# Fitting a helical minibinder to anthranilate phosphoribosyltransferase

How can a helical binder, whose backbone is mostly busy hydrogen bonding to itself, satisfy the exposed backbone of a strand while also covering a helix that mixes greasy and acidic side chains? That is the problem at this site on anthranilate phosphoribosyltransferase from Halobacteria.

The target sequence, possibly one domain of the protein: MTDAYVHISAESTSVLHAAREVAEIEEVTSAHVVTGEYDVIAQIELDNPDGLPHVVAEKIQNAPPVEGTMTSVAYEAE

The starting minibinder, 80 residues long: SSIAEIIQAWIDVAGKFGPKAGRDMRAKAEQIVADVEAGNPGRRKLQDMLIAQQVAQAHDRIVARAIRELRRAGKLKLNQ

This is the structural model for those sequences.
């Protein structure tokens, strides 16, 4: 189950590199290059919701091609 | 995990990018909790969802600024 979607901005010449780096992160189940305001969307699955900050900040934001993120916490629709 | 534990995890990670980022994150999280609870009385499930979302987005902005400042200084630090 997807626990969060992270929208990623990357430097314009590095979008594919950013997507590939983000896709290799263990907790990332998919990463897609997208059109629109952001460049990449990553889907995150976690064993424990407390792990989300570590993934977002230390694995995604800290990656050099990544210039910014917007994290959406996901909840199942009823 | 409780909403308090989730909030603390975001604060702790922000602090790895510097003590100012940690303090800014704590202050912002406290503001978010107060505002969401005041705006949504008696609706705990909705409050927790809004808090979790707004805390995550605040963290992303605070950490992005901290990373930019570290890179301009020529050094990116985790835990300092």
């Amino acid at each position: 189950m997807t626990d969060a979607y992270v929208h990623i901005s990357a430097e314009s010449t590095s979008v594919l590199h950013a997507a590939r780096e983000v896709a290799e992160i263990e907790e990332v189940t998919s990463a897609h290059v997208v059109t629109g305001e952001y460049d990449v969307i990553a889907q995150i699955e976690l064993d424990n919701p407390d792990g989300l900050p570590h993934v977002v900040a230390e694995k995604i934001q800290n990656a050099p091609p990544v210039e910014g993120t917007m994290t959406s916490v996901a909840y199942e629709a009823e | 995990s409780s909403i308090a534990e989730i909030i603390q995890a975001w604060i702790d990670v922000a602090g790895k990018f510097g003590p100012k980022a940690g303090r800014d994150m704590r202050a912002k999280a406290e503001q978010i909790v107060a505002d969401v609870e005041a705006g949504n009385p008696g609706r705990r499930k909705l409050q927790d969802m809004l808090i979790a979302q707004q805390v995550a987005q605040a963290h992303d902005r605070i950490v992005a600024r901290a990373i930019r400042e570290l890179r301009r200084a020529g050094k990116l630090k985790l835990n300092q």

All structures and binding changes here are computed predictions, not experimental observations. Each step is compared with the parent sequence, meaning the best design so far. Target residues are always identified as the target's, and all others belong to the binder.

## The binder's third helix

Does the arginine 71 to isoleucine variant lose predicted affinity for the target?

Result: Yes, much of the predicted affinity is lost. Arg71 only grazes the target's Gln61 through Pro64 and Val66, while Ile71 makes no lasting contact. Arginine's reach or charge may matter, but such light contacts do not explain so large a loss. Arg71 stays.

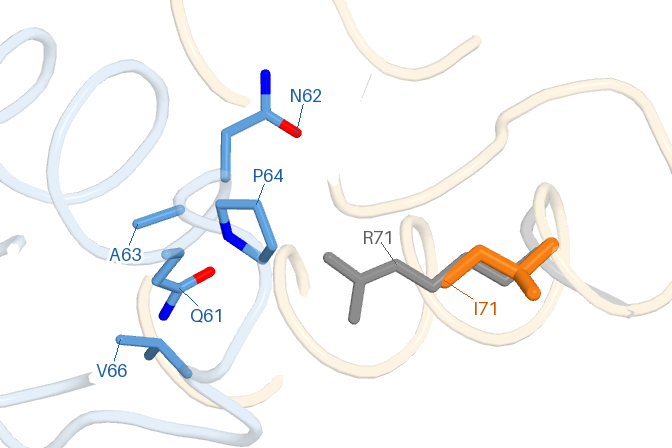
Arginine 71 to isoleucine, with the old side chain gray, the new one orange, and the target's Gln61, Asn62, Ala63, Pro64 and Val66 blue. The close-ups each come from a single predicted structure, whose polar contacts are dashed; the description keeps to bonds found in a majority of the models.

Would alanine 64 to threonine be a gain or a loss for binding?

Result: Neither one, as modelled. Ala64 brushes the target's Gln61, and Thr64 hydrogen bonds to it. Elsewhere, Asp60 settles against the target's Met70 and Thr71, while His59 leaves the target's Ala57. These changes may cancel, and the parent sequence stands.

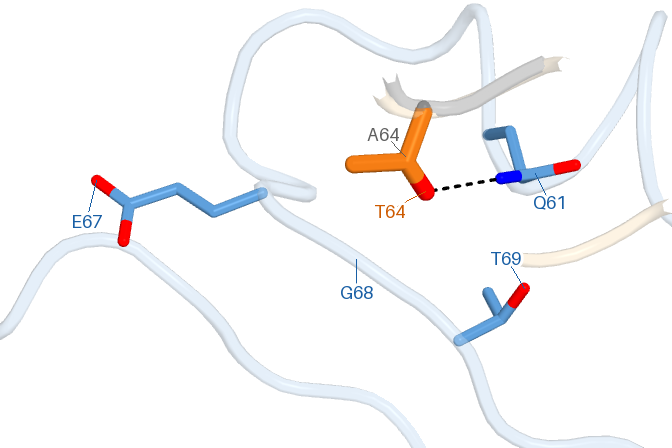
Alanine 64 to threonine, beside the target's Gln61, Glu67, Gly68 and Thr69.

Suppose someone changes methionine 49 to alanine. Would that be an upgrade for binding?

Result: No, a predicted downgrade. Both side chains rest against the target's Tyr75, but a lone methyl group probably covers less of the aromatic ring than flexible methionine does. Met49 is retained.

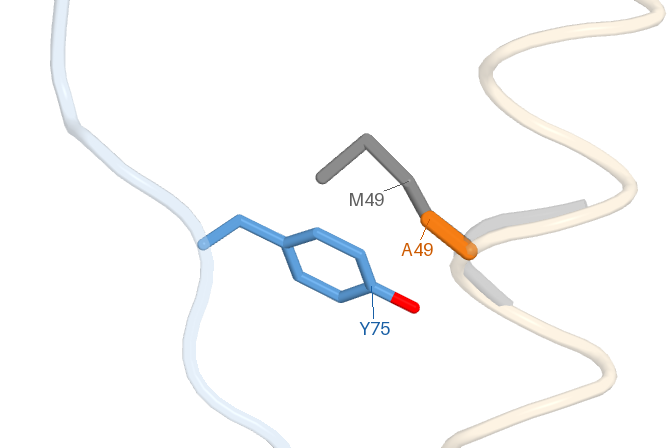
Methionine 49 to alanine, next to the target's Tyr75.

Does binding get worse or better with alanine 56 to arginine?

Result: Far worse, the prediction says. Ala56 sits against the target's Thr71, and with arginine there the binder cannot be placed reliably. A long, charged side chain probably finds no room so close to the strand, and Ala56 remains.

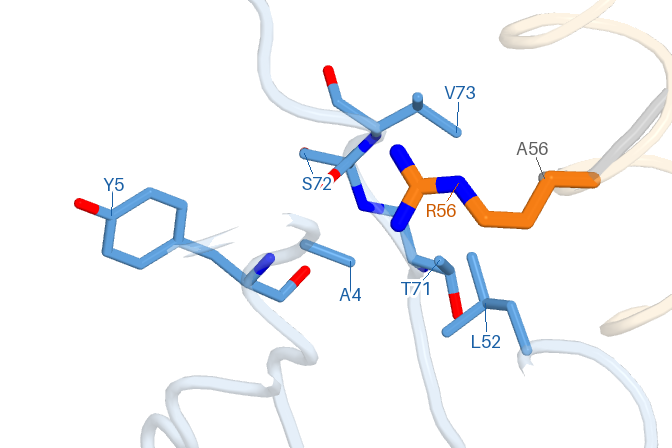
Alanine 56 to arginine, laid onto the earlier pose among the target's Leu52, Thr71, Ser72 and Val73.

## The first helix alongside the third

What do alanine 9 to serine and valine 13 to threonine together do to the interaction?

Result: Nothing notable; the modelled interaction holds. Ser9, like Ala9, skims the target's Asp50 and Pro53. Thr13 keeps valine's contact with the target's Pro53 but gives up the target's His54. Similar sizes may be why these polar replacements are tolerated. Neither is carried forward.

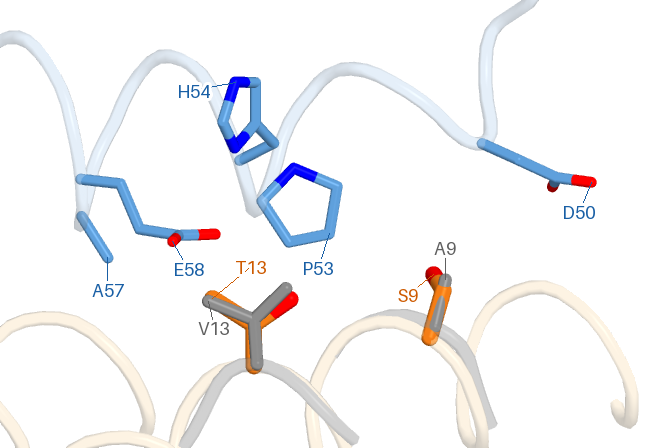
Alanine 9 to serine and valine 13 to threonine, near the target's Asp50, Pro53 and His54.

Does the variant combining tryptophan 10 to leucine and arginine 71 to valine lose predicted affinity?

Result: Yes, the computed loss is large. Trp10 lies on the target's Leu52, Pro53 and Val56, and Arg71 lightly meets the stretch around the target's Asn62. The variant has no dependable binding position and is dropped. Removing Arg71 could be enough, given the isoleucine result, so leucine's own effect is unknown.

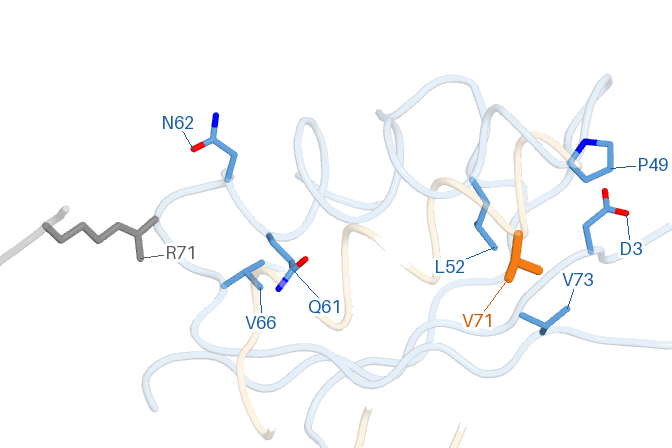
Arginine 71 to valine, overlaid on the earlier pose with the target's Gln61, Asn62 and Val66.

Would alanine 52 to phenylalanine be a gain or a loss for binding?

Result: A predicted gain. Like alanine, Phe52 only skirts the target's Val73 and Tyr75, so its own contacts do not explain the improvement. Nearby, Val13 reaches the target's Glu58, Asp60 meets the target's Met70, His59 trades the target's Ala57 for its Pro53, and Glu5 no longer sits so near the target's like-charged Asp50. The ring may subtly reseat the binder. Phe52 joins the parent sequence.

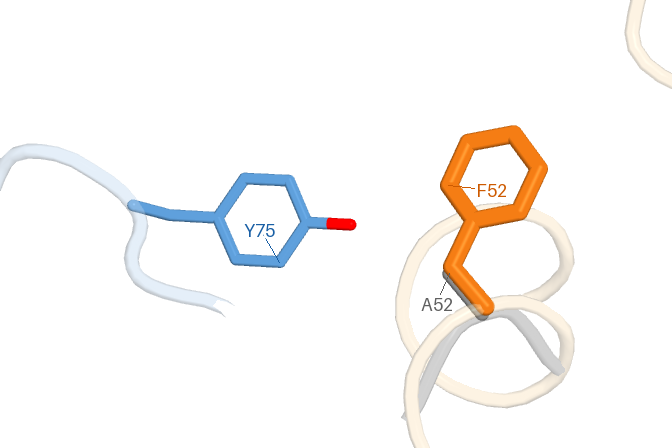
Alanine 52 to phenylalanine, beside the target's Tyr75.

Suppose someone changes glutamate 5 to asparagine and glutamine 53 to isoleucine. Would that be an upgrade?

Result: No, a severe downgrade is predicted, with no trustworthy arrangement of the complex. Glu5 hardly meets the target's Asp50, whereas Gln53 hydrogen bonds to the backbone of the target's Thr71 and Val73. Isoleucine's side chain cannot make those bonds, which is a plausible cause, though neither substitution is tested alone. Both are discarded.

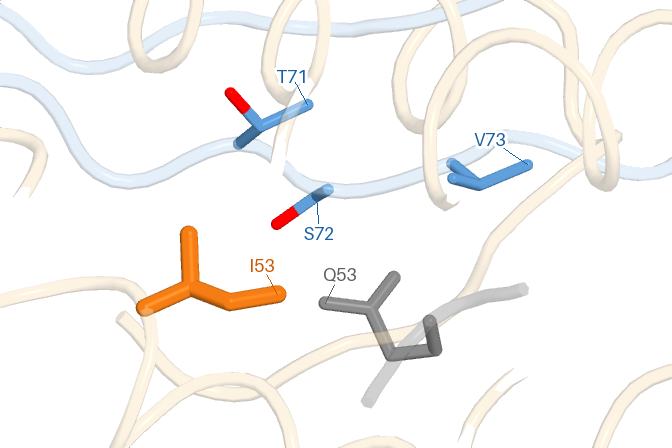
Glutamine 53 to isoleucine, placed on the earlier pose by the target's Thr71, Ser72 and Val73.

## The loops and the face of the third helix

Does binding get worse or better with arginine 43 to lysine plus leucine 76 to valine?

Result: Better, as computed. Position 43 has no stable target contact before or after, and Val76 loses leucine's faint touch on the target's Asn62. Phe52 now nestles against the target's Pro49 and Leu52, while Arg71 loses a hydrogen bond to the backbone of the target's Ala63. The benefit may be indirect, through better seating of the ring, and cannot be assigned to either substitution. Both enter the parent sequence.

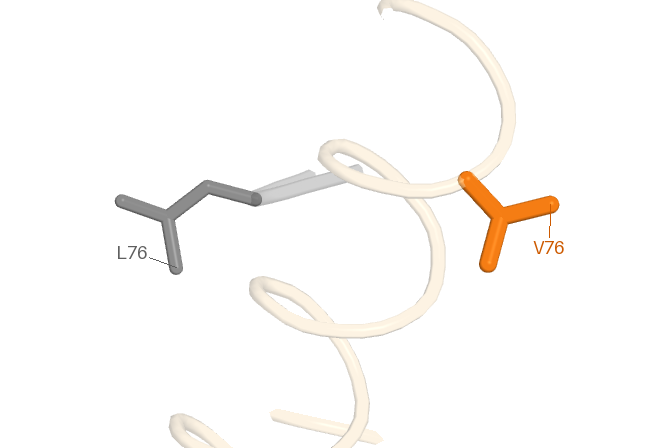
Leucine 76 to valine, with the old binder laid onto the new pose and no target residue near enough to draw.

What does phenylalanine 52 to proline do to the interaction?

Result: It greatly loosens the predicted interaction. Phe52 covers the target's Pro49, Leu52 and Val73, while the proline variant finds no convincing fit. Proline removes the aromatic ring and, lacking a backbone NH, probably also disrupts the helix. Phe52 stays.

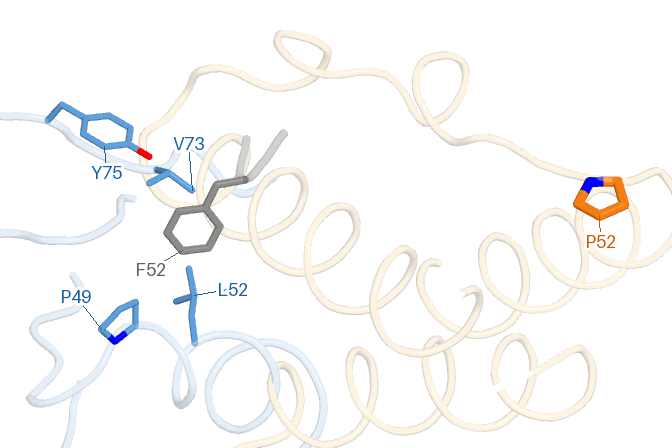
Phenylalanine 52 to proline, superimposed on the earlier pose with the target's Pro49, Leu52, Val73 and Tyr75.

Does the alanine 64 to valine variant lose predicted affinity?

Result: Yes, predicted affinity falls. Val64 keeps alanine's glancing contacts with the target's Gln61 and Glu67 and adds the target's Gly68. Arg68 and Arg71 even gain hydrogen bonds to the target's backbone, so the contacts leave the loss unexplained. Since similarly shaped threonine is tolerated in an earlier parent sequence, added bulk here may need a polar group. Ala64 remains.

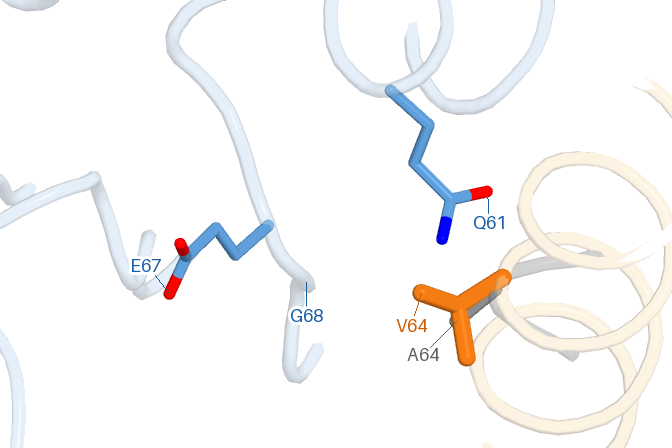
Alanine 64 to valine, near the target's Gln61, Glu67 and Gly68.

Would glutamine 57 to serine be a gain or a loss for binding?

Result: A large modelled loss. Gln57 lies along the target's Met70 and hydrogen bonds to the backbone of the target's Thr71. Ser57 holds neither contact, the binder shifts, and Asp60 loses its packing against that threonine. Serine is presumably too short to span the gap, and Gln57 is kept.

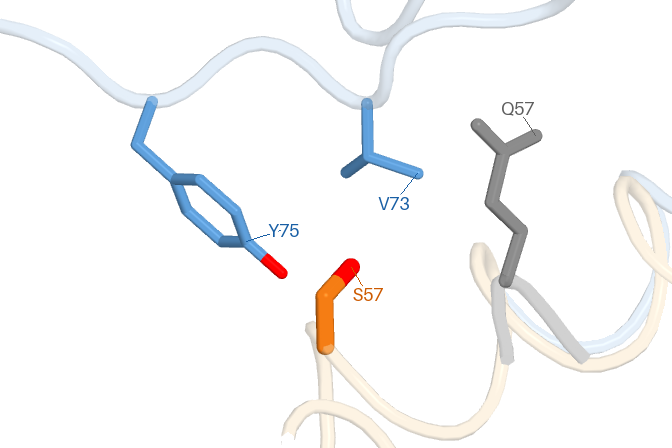
Glutamine 57 to serine, with the old binder laid onto the new pose near the target's Val73 and Tyr75.

Suppose someone changes aspartate 60 to asparagine. Would that be an upgrade?

Result: No, a steep computed downgrade. Asp60 fits against the target's Thr69, Met70 and Thr71, hydrogen bonding to both threonines and to the latter's backbone, while its own backbone bonds to the target's Gln61. With Asn60, the binder's placement becomes uncertain. The amide replaces a charged acceptor oxygen with a donor group, which probably mismatches this network. Asp60 stays.

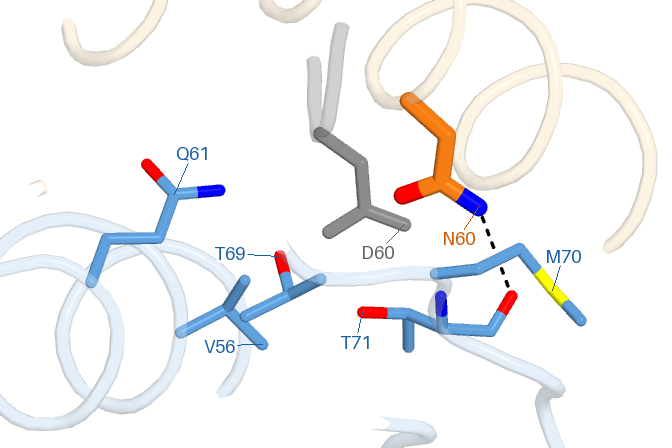
Aspartate 60 to asparagine, among the target's Gln61, Thr69, Met70 and Thr71.

## Side chains along both contact helices

Does binding get worse or better with tryptophan 10 to histidine?

Result: Better, by prediction. Trp10 contacts the target's Leu52 and Pro53, and His10 keeps only the proline. Ser1 and Ile6 now press against the target's Asp50, although Glu5 also comes close to that like charge again. The smaller ring may let the start of the helix approach more closely. His10 joins the parent sequence.

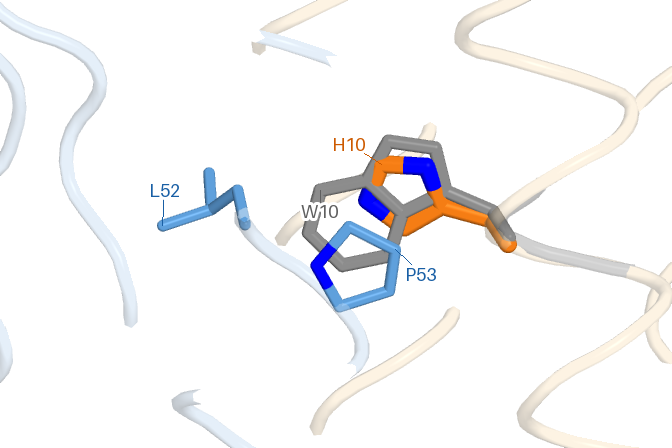
Tryptophan 10 to histidine, beside the target's Leu52 and Pro53.

What does aspartate 48 to glutamate do to the interaction?

Result: Nothing notable; it is expected to hold. Neither side chain engages the target consistently, and the charge is unchanged, which probably accounts for the indifference. The parent sequence keeps Asp48.

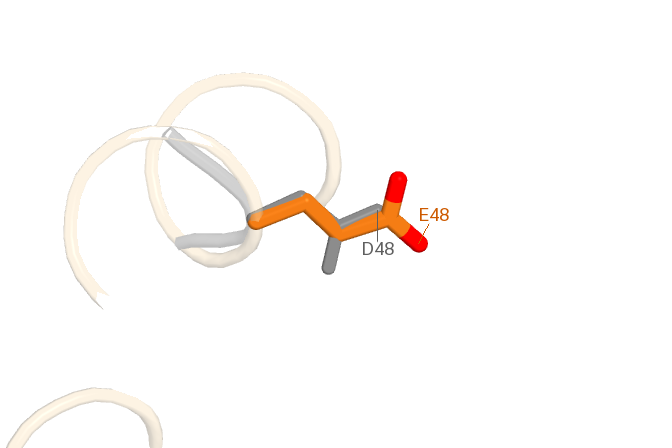
Aspartate 48 to glutamate, with no target residue close enough to show.

Does the histidine 59 to phenylalanine variant lose predicted affinity?

Result: No, predicted affinity is about preserved. His59 leans on the target's Pro53, and Phe59 extends this to the target's Val56 and Ala57. Meanwhile Lys16 stops packing against the target's Glu58, perhaps offsetting the extra nonpolar contact. His59 is retained.

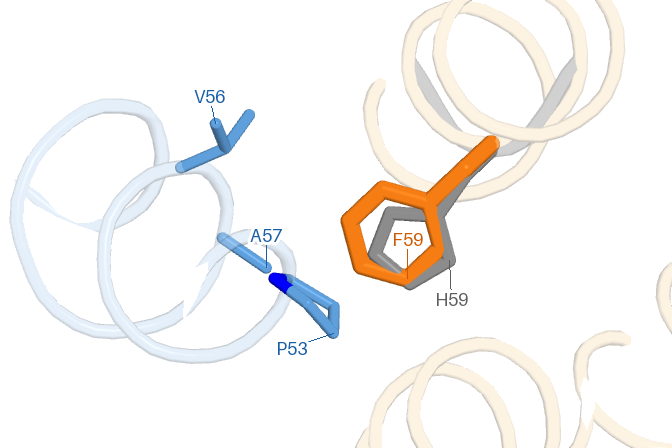
Histidine 59 to phenylalanine, facing the target's Pro53, Val56 and Ala57.

Would valine 13 to phenylalanine with asparagine 79 to serine be a gain or a loss?

Result: A predicted loss. Phe13, like valine, meets the target's Pro53, His54 and Glu58, but Phe17 loses contact with that glutamate. Ser79 gives up asparagine's light touch on the target's Asn62, Ala63 and Pro64. Crowding between the rings or a looser tail could be responsible, and neither substitution is kept.

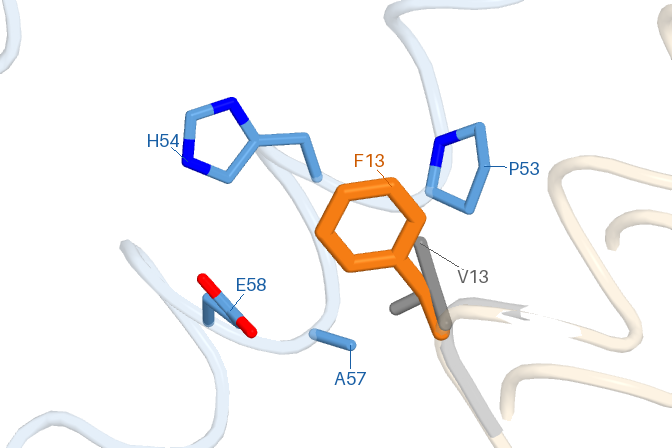
Valine 13 to phenylalanine, by the target's Pro53, His54, Ala57 and Glu58.

## The whole interface

The best design combines alanine 52 to phenylalanine, arginine 43 to lysine, leucine 76 to valine and tryptophan 10 to histidine. It is predicted to bind far better than the start, with a confidently modelled interface.

Its sequence: SSIAEIIQAHIDVAGKFGPKAGRDMRAKAEQIVADVEAGNPGKRKLQDMLIFQQVAQAHDRIVARAIRELRRAGKVKLNQ

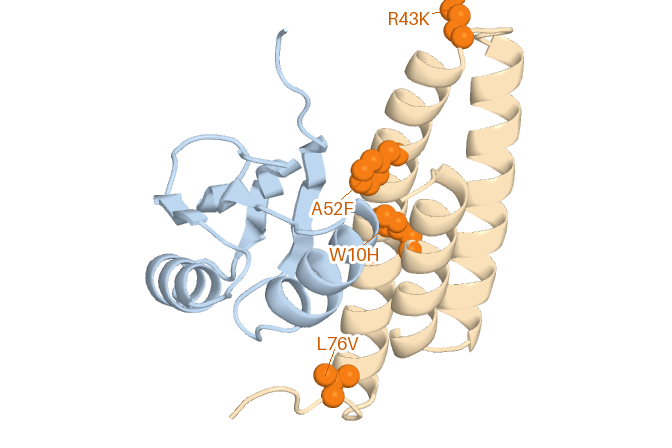
The final complex, with the target pale blue, the binder pale orange and the side chains that differ from the start as orange spheres.

What does this target want from a binder? Along its strand, the predictions favor polar side chains with enough reach and matching hydrogen-bond chemistry: glutamine at binder position 57, aspartate at 60 and probably glutamine at 53. Small alanines suit 56 and 64. Nonpolar cover comes from Met49 on the target's Tyr75 and from Phe52 on the target's Pro49, Leu52 and Val73.

Against the target's helix, the predictions prefer histidine to tryptophan at 10, accept histidine or phenylalanine at 59, and tolerate valine or threonine at 13, while Lys16 forms a salt bridge with the target's Glu58. They also favor keeping Arg71, despite its light contacts.

They disfavor proline at 52, arginine at 56, valine at 64, an amide at 60, and short side chains at 49 or 57. Extra contacts alone do not ensure a predicted gain, as the substitutions at 59 and 64 show.